# Antibody substitutions against a Geminicoccus response regulator

The surface this antibody Fv covers combines a loop rich in proline and tyrosine, an adjoining helix with both aromatic and acidic side chains, and part of the C-terminal tail. It belongs to a response regulator from Geminicoccus, and the sequence used here may be a single domain of that protein. None of these binders has been made or assayed, so every structure and binding effect below is a prediction.

Target sequence: MAIERRSAPLRGRRILVAEDDFFAADDIVQALERAGAEVVGPASDLRQANQIARSGAIDGAILDVNLMGQLSFPVADTLAEHGVPFLFATGYDPAVLPYTYRDVPCFTKPVPAHAIVAAMAAARPLQAAH

Starting Fv: VH: EVQLVESGGGLVKPGGSLKLSCTASGFTFSSHYMSWVRQTPEKRLEWVAFIYPDGSSTYYPDTVKGRFTISRDNAENTLYLQMSSLKSEDTAIYYCARHSPIFMDYWGLGTTLTVSS VL: DIQMTQSPSSLSASLGGRVTITCKASQDVLGNVAWYQHKPGKGPRLLIHYASTLQPGIPSRFSGSGSGRDYSFSISNLEPEDVATYYCLQPLPPDSFGAGTKLELK

The two are predicted to dock like this:
Amino acid sequence: MAIERRSAPLRGRRILVAEDDFFAADDIVQALERAGAEVVGPASDLRQANQIARSGAIDGAILDVNLMGQLSFPVADTLAEHGVPFLFATGYDPAVLPYTYRDVPCFTKPVPAHAIVAAMAAARPLQAAH
Amino acid sequence: EVQLVESGGGLVKPGGSLKLSCTASGFTFSSHYMSWVRQTPEKRLEWVAFIYPDGSSTYYPDTVKGRFTISRDNAENTLYLQMSSLKSEDTAIYYCARHSPIFMDYWGLGTTLTVSS
Amino acid sequence: DIQMTQSPSSLSASLGGRVTITCKASQDVLGNVAWYQHKPGKGPRLLIHYASTLQPGIPSRFSGSGSGRDYSFSISNLEPEDVATYYCLQPLPPDSFGAGTKLELK
């Protein structure tokens, strides 16, 4: 096979995307799929995102800070408990992050495709994982 | 099961210093964010310090910033609060609290600091 | 900084009754409110987080609700062990507590 891709930094990764804006979600999904990831979702509300996070079926997540008027921190809590690395994307410039999540990468949307892929590939579980 | 035991409280004159300790057991101390919270004589609760599991980051409200230092020794399962330049308004019961991970789910019994001339 | 205005400052109620305590945030906290019970000589006890989610082991007679800036906490079927001071907390930096509500039985 002479034309295989030379790198797929997220190959084998199952990545939750929790984002309520269709075009922002689509841009993120395309970037992750080009990097070899299987995208789970996208989830457009807190309940759906929580169900996926509790399922044990994901290896990473990208969370909008504000998902349909609710802060996504309950989903972040679930991911931290399961040792799943994650990052935030937000349409808001100042992040309303508890001190617990201050070291989690947070990107202002629109997020450059290469930057979100690199951050997801380097992401590590939070120190507070049980 | 989970236990947090504060110690080191006492009577101190204004401008003095004191170091509080909190010994943890019944959980993996090195995996948890920790805080100090105080209860004033008026029964108000005030957050005063926050520390990361590995000690790499700390946070304080403006009322104590520069005077209080939170630290931890994970090998000894112990949290500390070094207090200096103490004022009468620092008089309180001081609690050590464990985060899980945003909200404080276990607190100690407290240790009392009195700052009085 | 976000202020949490808690009311009332004290309550007196009968066994088996129902009480409601409120907290109003100075700005939208998007459901990030916890409720604590505090008895003298003990540490505060987390009852409810994220406005309405009961902690494991907390009786269902405790409940919470609210959104935006307005949050409520209720105890139904009051029991003698519910005599305590109750506090709301918001965790958006810097963390802040309501002034507390002392509950007494008639």
């Amino acid at each position: 096979m002479a034309i295989e891709r030379r790198s797929a930094p997220l190959r084998g990764r199952r990545i939750l995307v929790a984002e309520d804006d269709f075009f922002a979600a689509d841009d993120i999904v395309q970037a992750l799929e080009r990097a070899g990831a299987e995208v789970v979702g996208p989830a457009s509300d807190l309940r759906q995102a929580n169900q996926i996070a509790r399922s044990g079926a994901i290896d990473g997540a990208i969370l909008d800070v504000n998902l349909m008027g609710q802060l996504s921190f309950p989903v972040a809590d679930t991911l931290a408990e399961h040792g799943v690395p994650f990052l935030f994307a937000t349409g808001y410039d100042p992040a309303v992050l508890p001190y617990t999540y201050r070291d989690v990468p947070c990107f202002t949307k629109p997020v450059p495709a290469h930057a979100i892929v690199a951050a997801m590939a380097a992401a590590r579980p939070l120190q507070a994982a049980h | 099961e989970v236990q947090l035991v504060e110690s080191g409280g006492g009577l101190v004159k204004p401008g003095g210093s004191l170091k509080l300790s909190c010994t943890a057991s019944g959980f993996t101390f090195s995996s948890h964010y920790m805080s100090w919270v105080r209860q004033t004589p008026e029964k108000r609760l005030e957050w005063v310090a926050f520390i990361y599991p590995d000690g790499s980051s700390t946070y304080y409200p403006d009322t104590v910033k520069g005077r209080f230092t939170i630290s931890r020794d994970n090998a000894e399962n112990t949290l500390y609060l070094q207090m200096s330049s103490l004022k009468s308004e620092d008089t309180a019961i001081y609690y050590c609290a464990r985060h899980s991970p945003i909200f404080m789910d276990y607190w100690g019994l407290g240790t009392t600091l009195t700052v009085s001339s | 900084d976000i202020q949490m205005t808690q009311s009332p400052s004290s309550l007196s109620a009968s066994l088996g009754g129902r009480v409601t305590i409120t907290c109003k945030a100075s700005q939208d906290v998007l459901g990030n409110v916890a409720w604590y019970q505090h008895k003298p000589g003990k540490g505060p006890r987390l009852l409810i987080h994220y406005a309405s989610t009961l902690q494991p082991g907390i009786p269902s007679r405790f409940s919470g609700s609210g959104s935006g800036r307005d949050y409520s906490f209720s105890i139904s079927n009051l029991e003698p062990e519910d005599v305590a001071t109750y506090y709301c907390l918001q965790p958006l930096p810097p963390d802040s507590f309501g002034a507390g509500t002392k509950l007494e039985l008639k």

Residues are numbered sequentially along each chain, not by an antibody numbering scheme. Binder residues are marked heavy or light, and all others belong to the target.

At the start, heavy W47, F50 and Y59 and light P93 gather around target Y99. Heavy CDR-H3 and light Y50 meet the helix bearing target F73 and D77, while heavy CDR-H2 reaches target D103 and Q127. Each design is compared with the baseline, the best design up to that point.

## 1. Heavy I102→K

Modeling suggests that, upon heavy I102→K, the binder loses much of its affinity for the target. The CDR-H3 isoleucine rests against target F73, P98 and Y101, a largely nonpolar cluster. With lysine, the model cannot place the antibody reliably, so its new contacts are unknown. A likely cause is the cost of burying a charge among rings that suit a branched hydrocarbon. The baseline keeps isoleucine.

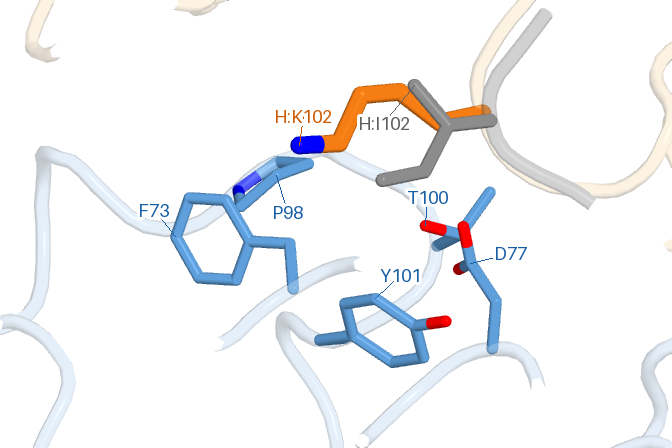
Heavy I102→K near target F73, P98 and Y101, with the old side chain in gray, the new one in orange and target residues in blue. These views use one predicted model apiece and draw its polar contacts as dashes; the text follows the consensus of the predictions, so the two can differ.

## 2. Heavy F50→L

The heavy F50→L variant is a drop, predicted to bind the target worse. Both side chains at this CDR-H2 position contact target Y99, but the variant loses the hydrogen bond between heavy P101 and target T100. Leucine retains the nonpolar character without the broad, flat face, and it may support the target loop less well. Phenylalanine stays.

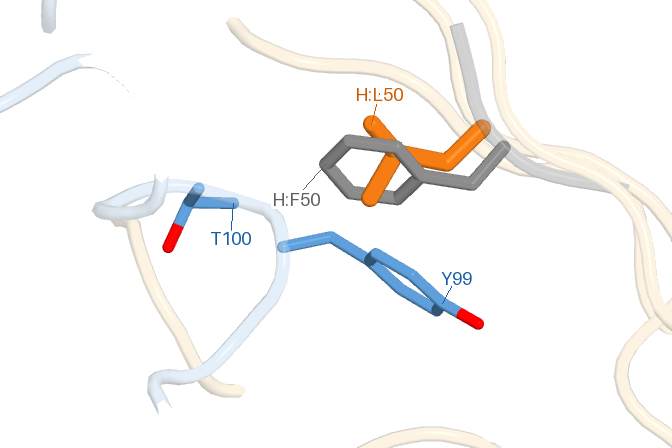
Heavy F50→L beside target Y99 and T100.

## 3. Heavy P101→I

According to the structural model, heavy P101→I increases binding to the target. The CDR-H3 proline lies against target D77 and hydrogen-bonds through its backbone to T100. Isoleucine gives up that bond in this model, keeps D77, and extends to target A80 and Y101. The larger side chain plausibly fills more of the space between helix and loop, and removing proline may also let CDR-H3 relax. Heavy I101 joins the baseline.

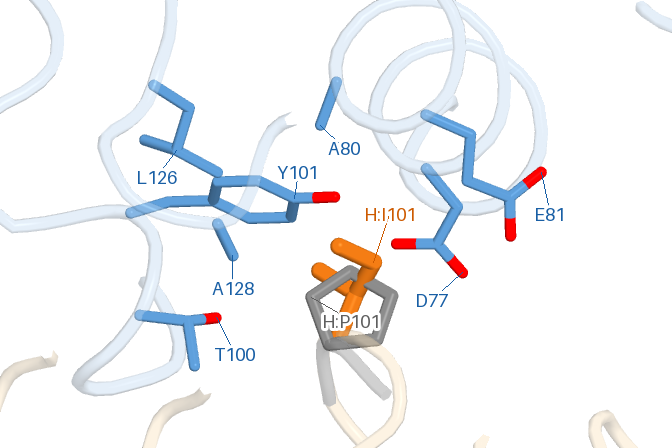
Heavy P101→I with target D77, A80, T100 and Y101.

## 4. Heavy Y33→A

Under heavy Y33→A, the interface is expected to become weaker. This CDR-H1 tyrosine hydrogen-bonds to the backbone of target T100 and lies against T100, L126 and A128, linking the loop to the tail. Alanine makes no lasting contact. Heavy Y52 picks up interactions with target Y99 and T100, but heavy P53 loses its packing against Q127 and heavy D54 its hydrogen bonds to it. The ring therefore seems to help seat CDR-H2 on the tail, and it is retained.

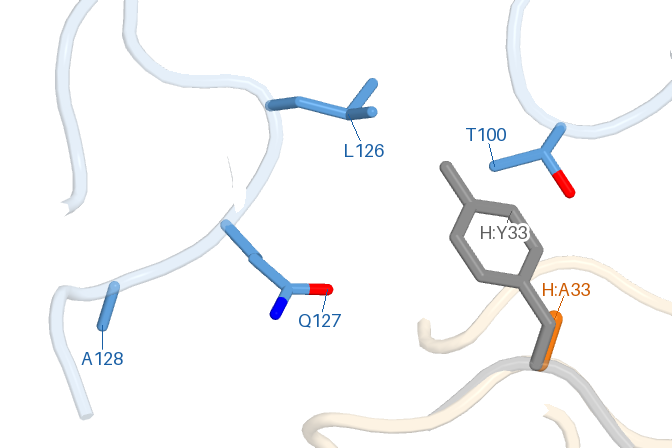
Heavy Y33→A near target T100, L126, Q127 and A128.

## 5. Heavy S56→G

Modeling suggests that the binder retains about the same affinity after heavy S56→G. The CDR-H2 serine only grazes target Q127, and glycine has no persistent contact. Elsewhere, heavy Y52 gains packing against target Y99. A side chain this peripheral probably has little to lose, and the baseline is unchanged.

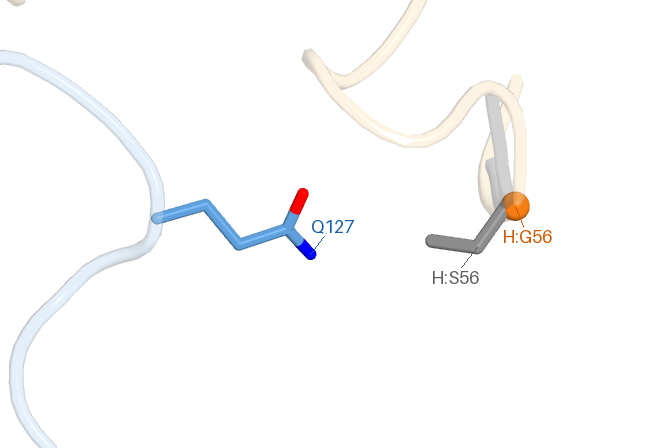
Heavy S56→G next to target Q127.

## 6. Light N32→Q

The light N32→Q variant brings no predicted gain or loss. Asparagine in CDR-L1 just brushes target L71 and F73, whereas the longer glutamine settles against both. Heavy I101 gains a backbone hydrogen bond to target T100, while heavy F50 loses contact with that residue. These changes may cancel, or a polar amide may earn little on a nonpolar patch. Asparagine stays.

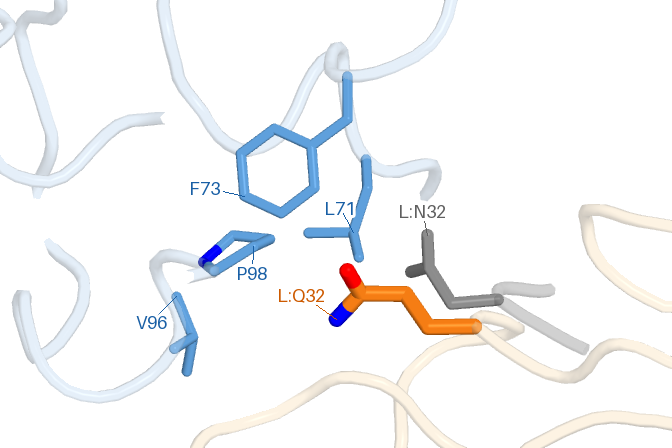
Light N32→Q near target L71 and F73.

## 7. Light L30→E

According to the structural model, light L30→E sharply decreases binding. The CDR-L1 leucine makes a hydrophobic contact with target L71. The glutamate variant yields no trustworthy arrangement of the complex, so the explanation is tentative: a carboxylate would give up water beside a leucine that offers no charge or hydrogen bond in return. The substitution is discarded.

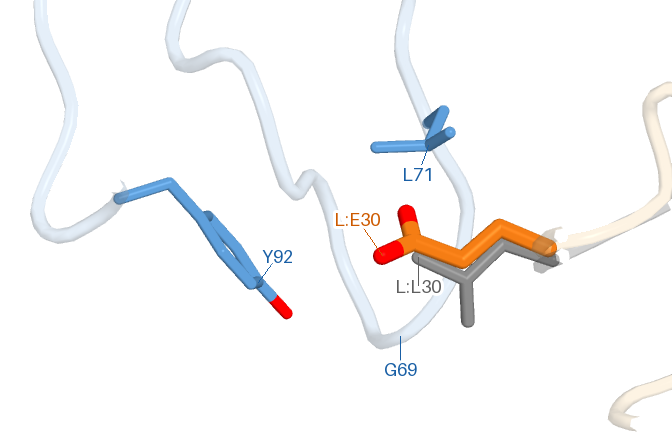
Light L30→E, laid onto the earlier design's pose, near target G69, L71 and Y92.

## 8. Heavy Y59→S

Under heavy Y59→S, the interface is predicted to be neither stronger nor weaker. Tyrosine at this CDR-H2 position lies against target Y99. Serine still reaches Y99 and adds a hydrogen bond to R102, while heavy Y52 trades its bond to the Y99 backbone for one to target D103. The polar contact may offset the missing ring, or the ring may contribute little. The baseline keeps tyrosine.

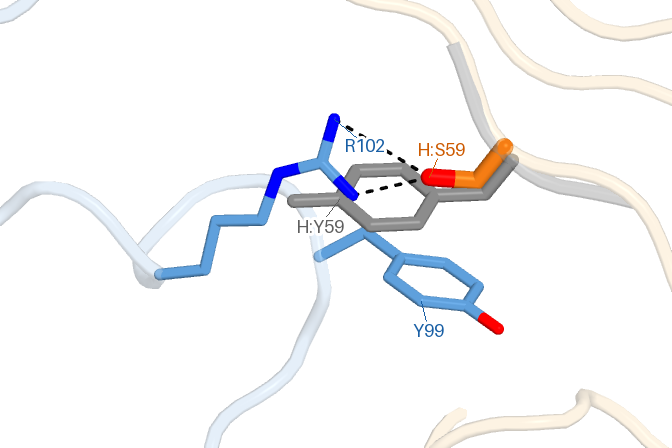
Heavy Y59→S beside target Y99 and R102.

## 9. Heavy Y52→W

Modeling suggests that, upon heavy Y52→W, affinity falls steeply. The CDR-H2 tyrosine hydrogen-bonds to the backbone of target Y99 and rests on D103. With tryptophan, the antibody's placement is too uncertain to assign contacts. The indole is bulkier and lacks the hydroxyl, so crowding, a lost hydrogen bond or both could be responsible. Tyrosine is retained.

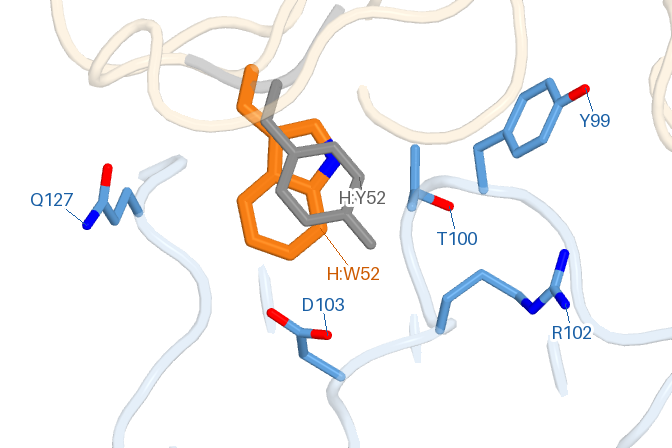
Heavy Y52→W near target Y99, T100, R102 and D103.

## 10. Heavy S57→R

The heavy S57→R variant is a keeper, predicted to bind the target better. Serine in CDR-H2 scarcely reaches target D103. Arginine lies along that aspartate and forms a salt bridge with it. Its length and positive charge appear to turn a marginal contact into a useful one. The baseline now carries heavy I101 and heavy R57.

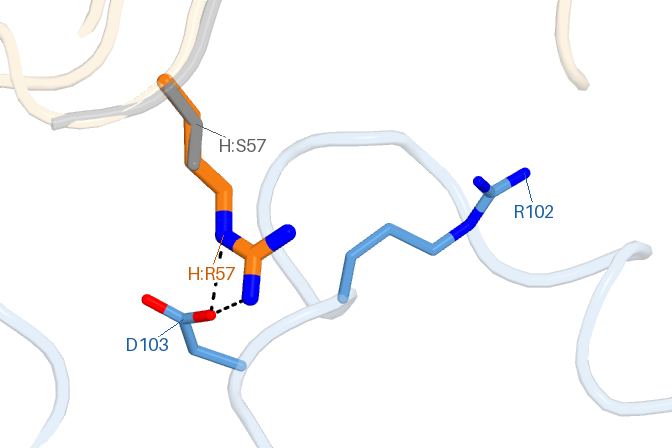
Heavy S57→R beside target R102 and D103.

## 11. Heavy Y59→F

According to the structural model, heavy Y59→F leaves binding essentially unaffected. Phenylalanine preserves the tyrosine's contact with target Y99 and also leans on R102. Together with the serine result, this suggests a tolerant position where neither the hydroxyl nor the ring is essential. Tyrosine remains in the baseline.

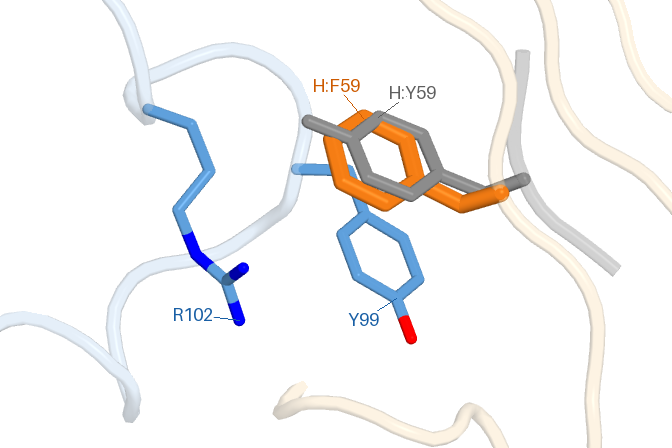
Heavy Y59→F with target Y99 and R102.

## 12. Heavy I101→P

Under heavy I101→P, the interface is expected to become much weaker. In the current baseline, isoleucine contacts target D77, E81 and Y101. Restoring the original proline keeps D77 and adds packing and a backbone hydrogen bond at T100, but loses E81 and Y101. As in design 3, the side chain that reaches Y101 is favored. The contacts do not explain why this loss exceeds the earlier gain. Isoleucine stays.

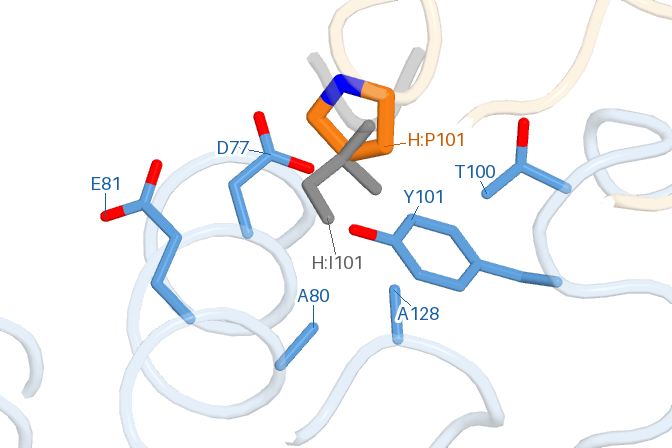
Heavy I101→P near target D77, E81, T100 and Y101.

## 13. Light L30→F

Modeling suggests that, upon light L30→F, the binder gains affinity. Leucine now contacts target L71 and Y92, while phenylalanine contacts only L71. Elsewhere, heavy Y52 gains a hydrogen bond to the backbone of target R102, and light L92 loses contact with P98. These changes do not clearly account for the gain. The ring may cover L71 better, which would fit the preference for nonpolar side chains suggested by design 7. Light F30 joins the baseline.

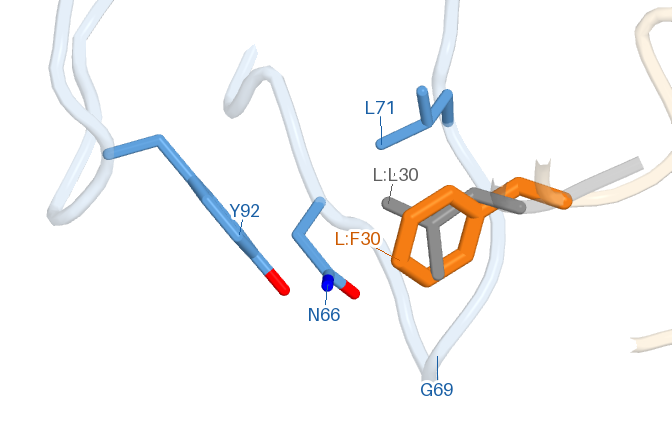
Light L30→F near target L71 and Y92.

## 14. Heavy R57→D

The heavy R57→D variant is a drop, with weaker predicted binding. Aspartate removes the salt bridge and places a negative charge close to target D103. Heavy Y52 also loses its hydrogen bonds to the backbone of target R102 and D103. Repulsion probably loosens this edge of the interface, consistent with arginine outperforming both serine and aspartate. Arginine is retained.

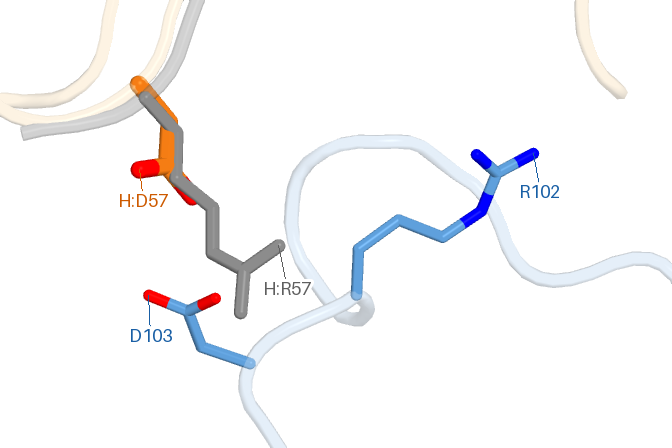
Heavy R57→D beside target R102 and D103.

## The resulting design

The best design is the one from design 13, combining heavy P101→I, heavy S57→R and light L30→F. It is predicted to bind far better than the starting Fv, and its interface is modeled with confidence.

Final Fv: VH: EVQLVESGGGLVKPGGSLKLSCTASGFTFSSHYMSWVRQTPEKRLEWVAFIYPDGSRTYYPDTVKGRFTISRDNAENTLYLQMSSLKSEDTAIYYCARHSIIFMDYWGLGTTLTVSS VL: DIQMTQSPSSLSASLGGRVTITCKASQDVFGNVAWYQHKPGKGPRLLIHYASTLQPGIPSRFSGSGSGRDYSFSISNLEPEDVATYYCLQPLPPDSFGAGTKLELK

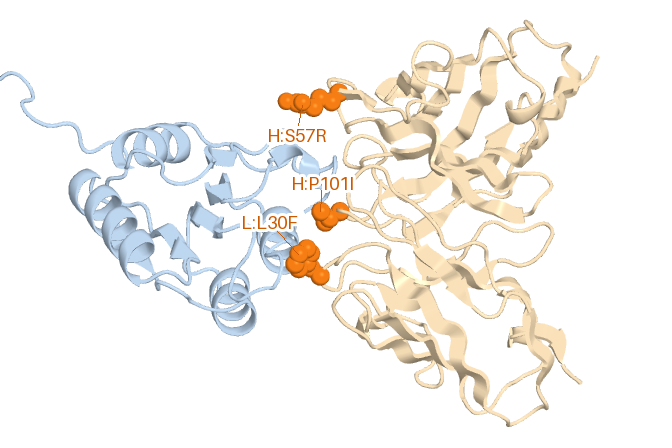
The whole final complex, with the target in pale blue, the binder in pale orange and side chains that differ from the start as orange spheres.

## What this target wants

The predictions favor nonpolar side chains over target L71 and the F73, P98 and Y101 cluster: phenylalanine at light 30 and isoleucine at heavy 102. At heavy 101, they favor isoleucine spanning the helix and target Y101.

Along the target loop, they favor phenylalanine at heavy 50 against Y99, tyrosine at heavy 52 for backbone hydrogen bonds, and tyrosine at heavy 33 between T100 and the tail. Target D103 is best met by a long, positive side chain, arginine at heavy 57. Heavy W47, P53 and D54 and light Y50 and P93 also hold contacts, but were not varied. Heavy 56, heavy 59 and light 32 tolerate the substitutions tried.

The models argue against lysine at heavy 102, negative charge at light 30 or heavy 57, proline at heavy 101, tryptophan at heavy 52, and removing the rings at heavy 33 and heavy 50.